# Nanobody Substitutions Against a Bacterial Glyoxalase/Bleomycin Resistance Protein/Dioxygenase

The target is a bacterial glyoxalase/bleomycin resistance protein/dioxygenase.

Target sequence, numbered sequentially from 1: MLAIPTGSEPRARDFYGGLLGLTEQVKPPNLARRGGLWFTLGDRELHLGIDPEFRPARKAHVAILVPSLAELRAKLEAGRVRVWTDEPLPGMDRFYAEDPFGNRLEFLQPLAVPDR

Starting nanobody, numbered the same way: QVQLQESGGGLVQAGGSLRLSCAAAGRSLSTYNTGWFRQAPGKEREFVGTMFAGVDGTYYADSVKGRFIISRDNAKNTVYLQMNSLKPEDTAVYYCAATRGLGLRSAGNVYWGQGTQVTVSS

Predicted complex (target, then binder):
Amino acid sequence: MLAIPTGSEPRARDFYGGLLGLTEQVKPPNLARRGGLWFTLGDRELHLGIDPEFRPARKAHVAILVPSLAELRAKLEAGRVRVWTDEPLPGMDRFYAEDPFGNRLEFLQPLAVPDR
Amino acid sequence: QVQLQESGGGLVQAGGSLRLSCAAAGRSLSTYNTGWFRQAPGKEREFVGTMFAGVDGTYYADSVKGRFIISRDNAKNTVYLQMNSLKPEDTAVYYCAATRGLGLRSAGNVYWGQGTQVTVSS
């Protein structure tokens, strides 16, 4: 799913577990020796794998549907996370954010949400 | 599991102030996004504001921005809503809420208090 640098699990926990509030999953014992972290993301999982030659992907990124984009954006900005926008996506509001390692995240909300 | 109990509601004249409290039991609120919703008779429950878990920041609905202030006392495990310059349209049952995850209005389990009535007379 996403790659992270060797030894970066504490920083990843602070961002994904702490700031984003995702629930960390216990890895199966046979996979725990590889390092990395698993988090719950709605009815799916977000897997962070160790890559000793880590480079952020240039195009690939995770897209996450959220109920309140404005609230999340305010929280990420308060945490000094880099956020930005790009070309409008029809029927969706969205913004991008960067995790501590340079991985791009996309957060989306359907435009018909009651807050507007 | 988090149990929330609001207090401090009552009758106040327009232009007045009131402070609501939301005491938590079970878990520390410092790890939760916490905040307030309200519901006036015949209306849908409305978001008022949130104080974020893990970062120093708040987010308010436009209708209360500049008049309402959310704060937290970690030693008492309590979140507050200071309501200033109250208007008759602020009349509602006020609910404390707490959740983990991406924000108070993000998906997932939300813990709710029982509500406390605020009535603003003209």

Every structure and every binding outcome below is computed, and no binding has been measured.

## Round 1: p.Ala53Trp/p.Val55Asn

The pair p.Ala53Trp/p.Val55Asn ranks far lower than the starting design, which remains the best design so far. Both positions are in CDR2. In the starting design, Ala53 makes only slight contact with the target's Lys75, while Val55 rests against the target's Ala78 and Gly79. With both substitutions, the model no longer settles on a reliable pose. A bulky Trp and a polar Asn may both suit this small, largely apolar patch poorly, but the round cannot say which does the damage.

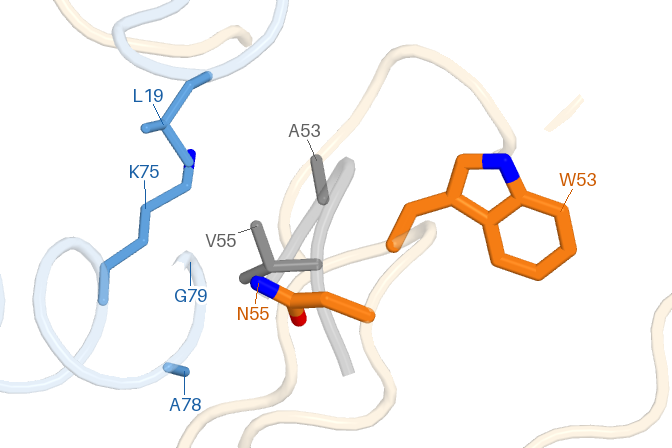
p.Ala53Trp/p.Val55Asn laid onto the starting design's pose, with old side chains gray, new ones orange, and target residues Leu19, Lys75, Ala78 and Gly79 blue. The close-ups each come from a single predicted structure, whose polar contacts are dashed; a bond that most other predictions lack is treated as absent in the text.

## Round 2: p.Ser28Thr

The CDR1 substitution p.Ser28Thr scores level with the best design so far and is not carried forward. Neither Ser28 nor Thr28 holds a lasting contact with the target, and the two side chains are both small and polar, which may be why so little changes. A salt bridge between the binder's Arg105 and the target's Asp115 disappears from the model, without a visible penalty.

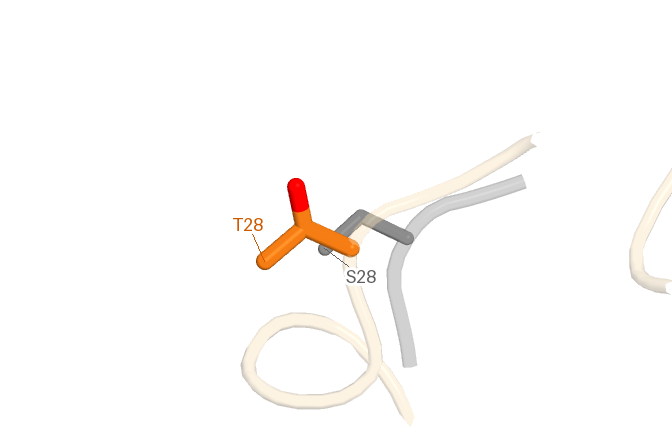
p.Ser28Thr, with no target residue close enough to be drawn.

## Round 3: p.Thr34Ser/p.Gly103Thr

The pair p.Thr34Ser/p.Gly103Thr is predicted to strengthen binding and becomes the best design so far. Position 34, in CDR1, has no lasting contact with the target before or after. In CDR3, Gly103 only grazes the target's Glu71, whereas Thr103 lies against Glu71 and Leu72. The neighboring Leu102 also gains a backbone hydrogen bond to the target's Lys75. Thr103 offers a side chain where Gly had none, a plausible source of the new contact, but the two substitutions are not separated here.

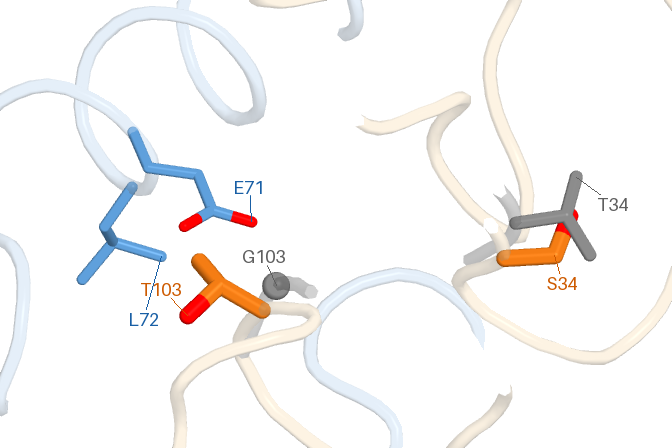
p.Thr34Ser/p.Gly103Thr, with target residues Glu71 and Leu72.

## Round 4: p.Tyr59Arg/p.Leu102Val

Together, p.Tyr59Arg/p.Leu102Val score far below the best design so far, which is kept. Tyr59, in CDR2, lies against the target's Ala70, Glu71 and Ala74. Leu102, in CDR3, contacts Leu20 and Leu22 and makes backbone hydrogen bonds to Leu20 and Lys75. No dependable pose survives the double change. Arg replaces an aromatic ring with a charged chain, and Val is smaller than Leu; either could weaken the modelled interface, and this round does not divide the blame.

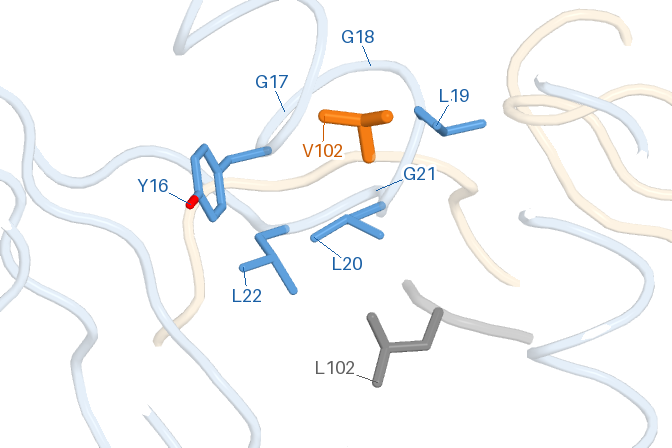
p.Leu102Val laid onto the earlier design's pose, with target residues from Tyr16 to Leu22.

## Round 5: p.Ala53Gly

At position 53 in CDR2, p.Ala53Gly ranks higher and becomes the best design so far. Ala53 makes only slight contact with the target's Lys75; Gly53 gains a backbone hydrogen bond to that same residue. A likely reason is size: with no side chain beyond hydrogen, Gly may let the backbone come close enough to bond.

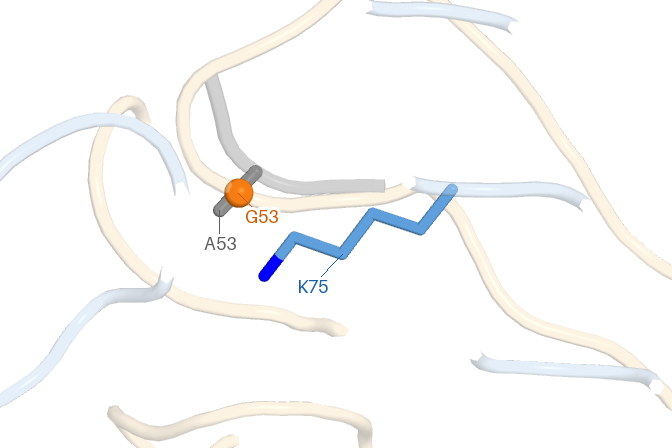
p.Ala53Gly, with target residue Lys75.

## Round 6: p.Ser28Thr

Tried again on the improved design, p.Ser28Thr makes no appreciable difference to predicted binding, and the best design so far stands. Position 28 still has no lasting contact with the target, whether Ser or Thr, and no other contact changes. The likeliest reading is that this CDR1 position lies outside the modelled interface.

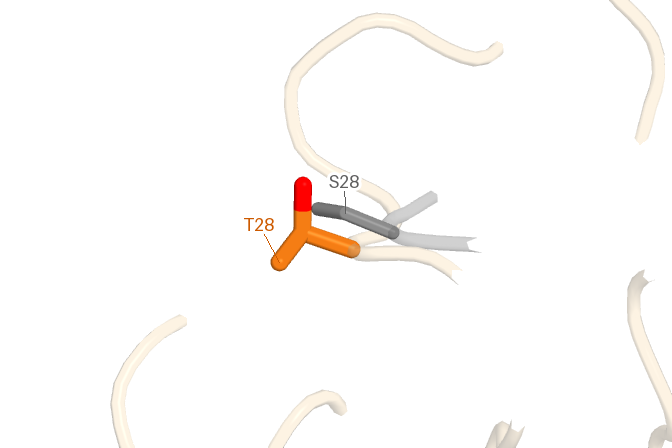
p.Ser28Thr in the newer design, with no target residue close enough to be drawn.

## Round 7: p.Gly101Glu/p.Arg105Glu

The CDR3 pair p.Gly101Glu/p.Arg105Glu is predicted to weaken binding severely, so it is set aside. Gly101 makes backbone hydrogen bonds to the target's Gly21 and Lys75. Arg105 sits against Ser68 and forms salt bridges with Glu71 and Asp115. After the change, the model finds no trustworthy pose. Replacing Arg105 with Glu puts a negative charge where the target is itself acidic, so repulsion is a reasonable inference, though Glu101 may contribute as well.

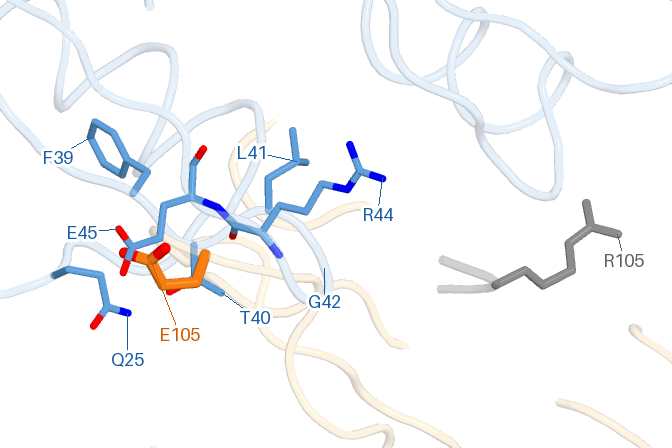
p.Arg105Glu laid onto the earlier design's pose, with target residues including Gln25, Phe39, Arg44 and Glu45.

## Round 8: p.Thr103Leu

Replacing Thr103 in CDR3, p.Thr103Leu ranks lower, and the best design so far is unchanged. Leu103 actually touches more of the target, adding Pro67 and Ser68 to Glu71 and Leu72. Contacts elsewhere are lost, however: Phe52 with Ala78, the backbone hydrogen bond from Gly53 to Lys75, and the hydrogen bond from the Arg100 side chain to the backbone of Gly17. The larger, apolar Leu may gain its local contact at the expense of the surrounding fit.

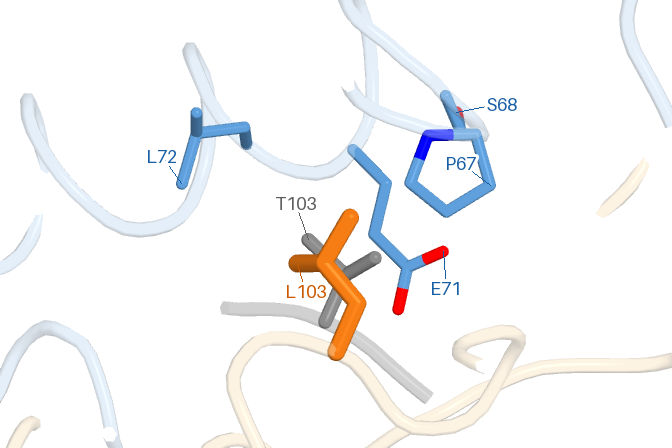
p.Thr103Leu, with target residues Pro67, Ser68, Glu71 and Leu72.

## Round 9: p.Leu102Val

On its own, p.Leu102Val is predicted to diminish binding, and it is not kept. Leu102 touches the target's Leu20 and Leu72 and makes backbone hydrogen bonds to Leu20 and Lys75; Val102 retains only the contact with Leu72. Arg100 loses its hydrogen bond to the backbone of Gly17, and Gly101 loses its backbone hydrogen bonds to Gly21 and Lys75. Val's shorter side chain probably fills this apolar site less well. This substitution, part of the failed pair in round 4, therefore looks unfavorable even without Arg59.

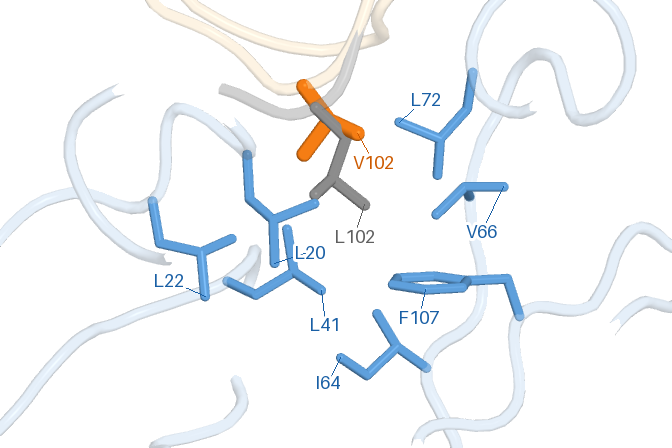
p.Leu102Val, with target residues including Leu20, Leu22, Leu41, Val66 and Phe107.

## Round 10: p.Thr50Met

In CDR2, p.Thr50Met scores below the best design so far, which stays in place. Both Thr50 and Met50 lie against the target's Glu71, so the direct contact persists. Around it, Thr103 reaches Ser68 and Arg105 gains a backbone hydrogen bond to Glu71, but Arg100 loses its bond to the backbone of Gly17 and Gly101 loses its backbone bonds to Gly21 and Lys75. Met is larger and less polar than Thr, which may make it a poorer neighbor for an acidic residue.

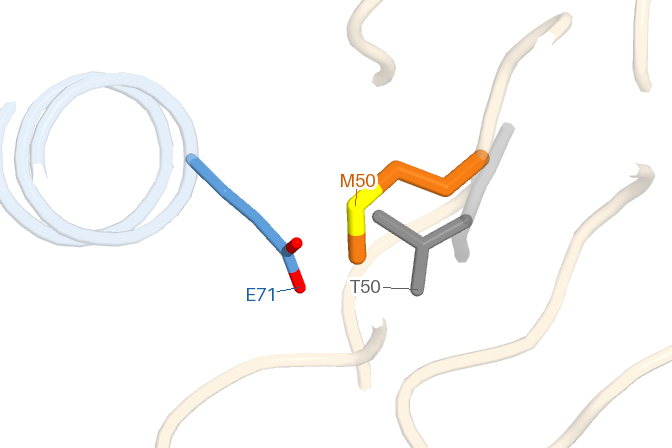
p.Thr50Met, with target residue Glu71.

## Round 11: p.Gly54Pro

Another CDR2 change, p.Gly54Pro, leaves the predicted ranking about where it was and is not carried forward. Gly54 just grazes the target's Gly18 and Leu19, and Pro54 contacts both more firmly. Meanwhile Tyr59 loses its contact with Ala74, and Gly101 its backbone hydrogen bond with Gly21. The added contact from Pro's larger side chain may simply be offset by these losses.

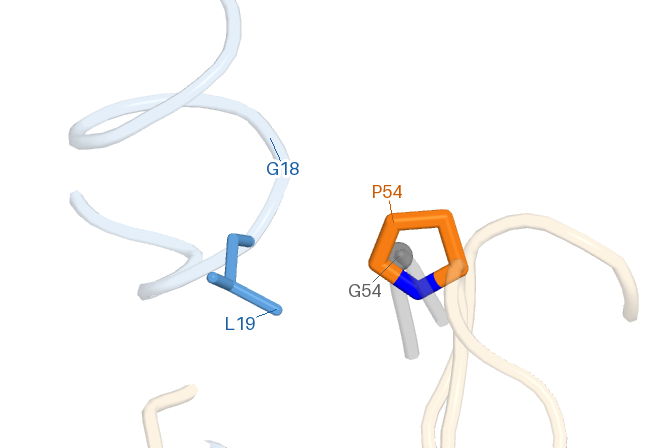
p.Gly54Pro, with target residues Gly18 and Leu19.

## Round 12: p.Val55Leu/p.Leu102Gly

The combination p.Val55Leu/p.Leu102Gly is expected to hurt binding badly, and the best design so far is retained. Val55 lies against the target's Leu19, Ala78 and Gly79. Leu102 contacts Leu20 and Leu72, alongside its backbone hydrogen bonds to Leu20 and Lys75. The model gives no convincing pose for the pair. Gly102 removes an apolar side chain from an apolar site, a probable cost, but the effect of Leu55 cannot be isolated.

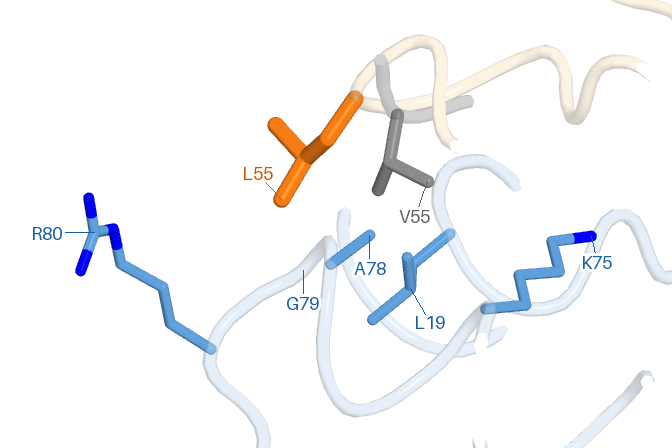
p.Val55Leu laid onto the earlier design's pose, with target residues Leu19, Lys75, Ala78, Gly79 and Arg80.

## Round 13: p.Gly57Ala

The small CDR2 substitution p.Gly57Ala produces no clear change in predicted binding, and the design is not updated. Gly57 and Ala57 alike make only marginal contact with the target's Ala78. Nearby, Phe52 gives up Ala78 and touches Glu71 instead. One extra methyl group at the fringe of the interface appears to matter little.

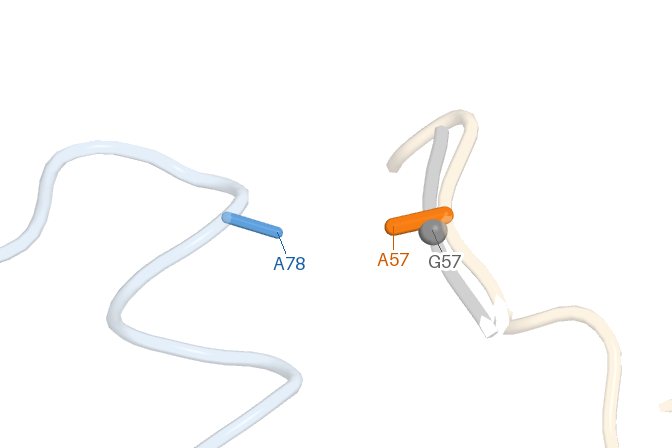
p.Gly57Ala, with target residue Ala78.

## Round 14: p.Leu102Phe

With p.Leu102Phe, the variant ranks about equal to the best design so far, which is kept. Phe102 preserves the backbone hydrogen bonds to the target's Leu20 and Lys75. It also touches many more residues: Leu20, Leu22, Leu41, Ile64, Val66, Leu72 and Phe107. A large aromatic side chain is evidently compatible with this apolar pocket in the model, yet the contacts do not explain why the broader contact brings no predicted gain.

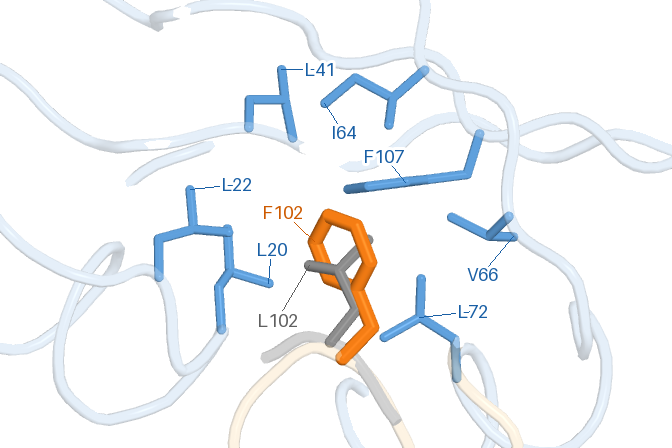
p.Leu102Phe, with target residues including Leu20, Leu41, Ile64, Leu72 and Phe107.

## Round 15: p.Thr99Asn

Near the start of CDR3, p.Thr99Asn is predicted to boost binding and becomes the best design so far. Neither Thr99 nor Asn99 has a lasting contact with the target. The visible changes are next door, where Arg100 now lies against Gly21 and Leu102 touches Leu22. An indirect effect on the loop is possible, but the contacts do not show how Asn99 would produce it.

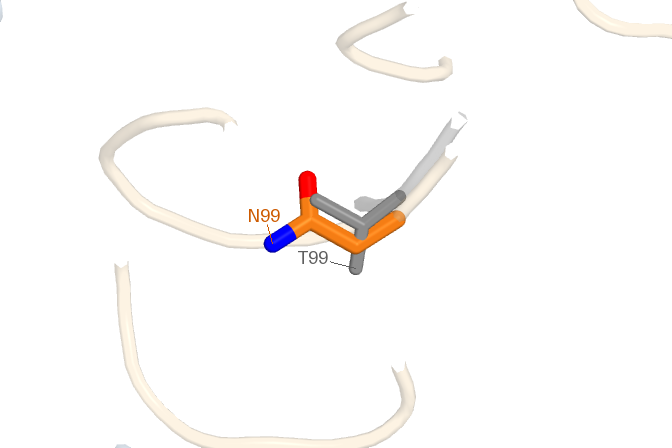
p.Thr99Asn, with no target residue close enough to be drawn.

## Round 16: p.Asn33Asp/p.Ala107Gly

The pair p.Asn33Asp/p.Ala107Gly scores below the best design so far and is dropped. Asn33, in CDR1, hydrogen-bonds to the target's Lys75. Asp33 forms a salt bridge with Lys75 but also brings its negative charge near the target's Glu71. Position 107, in CDR3, has no lasting target contact in either form, and Gly53 loses its backbone hydrogen bond to Lys75. Repulsion from Glu71 may cancel the benefit of the salt bridge, although a contribution from Gly107 cannot be excluded.

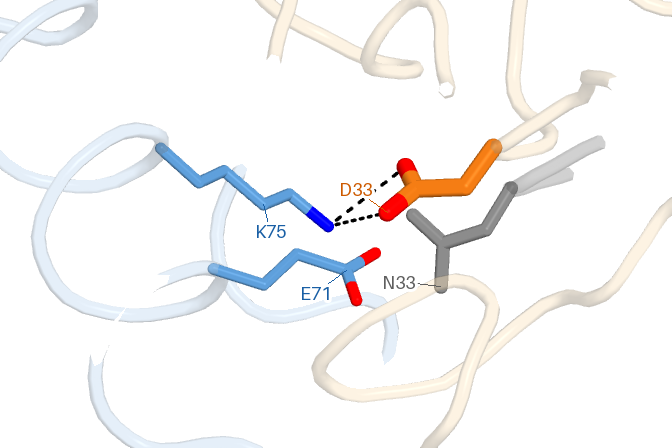
p.Asn33Asp, with target residues Glu71 and Lys75.

## Round 17: p.Gly101Arg

The single CDR3 substitution p.Gly101Arg ranks far lower, leaving the best design so far unchanged. Gly101's backbone hydrogen bonds to the target's Gly21 and Lys75 are replaced by a hydrogen bond from Arg101 to Thr23, and the binder moves to a different predicted placement. Gly53 loses its backbone bond to Lys75, while Arg100 loses its contact with Gly21 and its hydrogen bond to the backbone of Leu22. Arg is probably too large for a site where Gly lets the backbone approach closely.

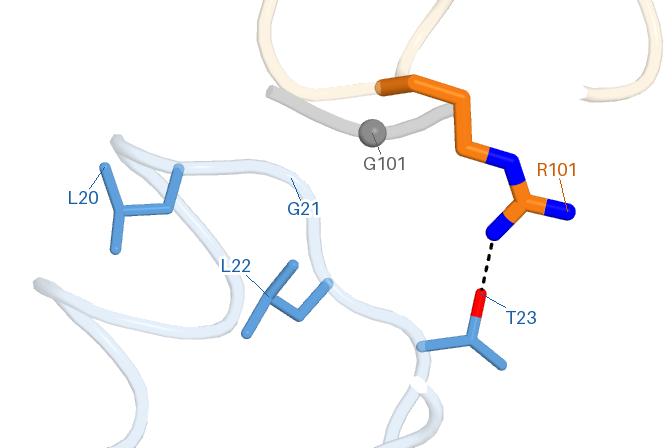
p.Gly101Arg, with target residues Leu20, Gly21, Leu22 and Thr23.

## The final design

The overall best is the round 15 design, which carries p.Thr34Ser/p.Ala53Gly/p.Thr99Asn/p.Gly103Thr. It ranks far above the starting nanobody, and its predicted interface is held with moderate confidence.

Final nanobody sequence: QVQLQESGGGLVQAGGSLRLSCAAAGRSLSTYNSGWFRQAPGKEREFVGTMFGGVDGTYYADSVKGRFIISRDNAKNTVYLQMNSLKPEDTAVYYCAANRGLTLRSAGNVYWGQGTQVTVSS

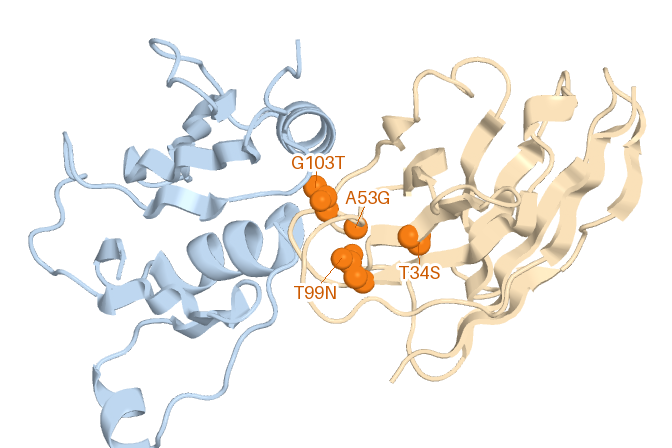
The whole final complex, with the target pale blue, the binder pale orange, and the side chains that differ from the start shown as orange spheres.

## What this target wants from a binder

The predictions favor a binder that meets the target's helical residues Glu71 and Lys75 with well-matched polar groups while placing an apolar side chain among Leu20, Leu22 and their neighbors. Position 102 fills that apolar site: Leu serves well, Phe is tolerated, and Val alone is worse. Gly failed there only as part of a pair.

Close backbone approach matters at two positions. Gly53 is favored over Ala53 and gains a bond to Lys75. Gly101 is best left alone, since Arg there is strongly unfavorable by itself, and Glu failed alongside a second change.

Facing Glu71, the modest, polar Thr is preferred to Met at position 50 and to Leu at position 103. The earlier gain with Thr103 arrived together with Ser34, so its own share is unknown. Arg105 suits the acidic surroundings, and placing a negative charge there looks risky, though Glu105 was tested only with Glu101. Asn33 is a sound partner for Lys75; Asp33 offers no demonstrated advantage, with the caveat that Gly107 accompanied it.

Val55 and Tyr59 supply apolar and aromatic contact along the helix and are reasonable to keep, but their replacements were tried only in pairs. Positions 28, 54 and 57 tolerate the small changes tested. Asn99 is favored for reasons the contacts leave open. Above all, the predictions caution against judging a substitution by its local contact alone: Leu103 touched more of the target and still ranked lower.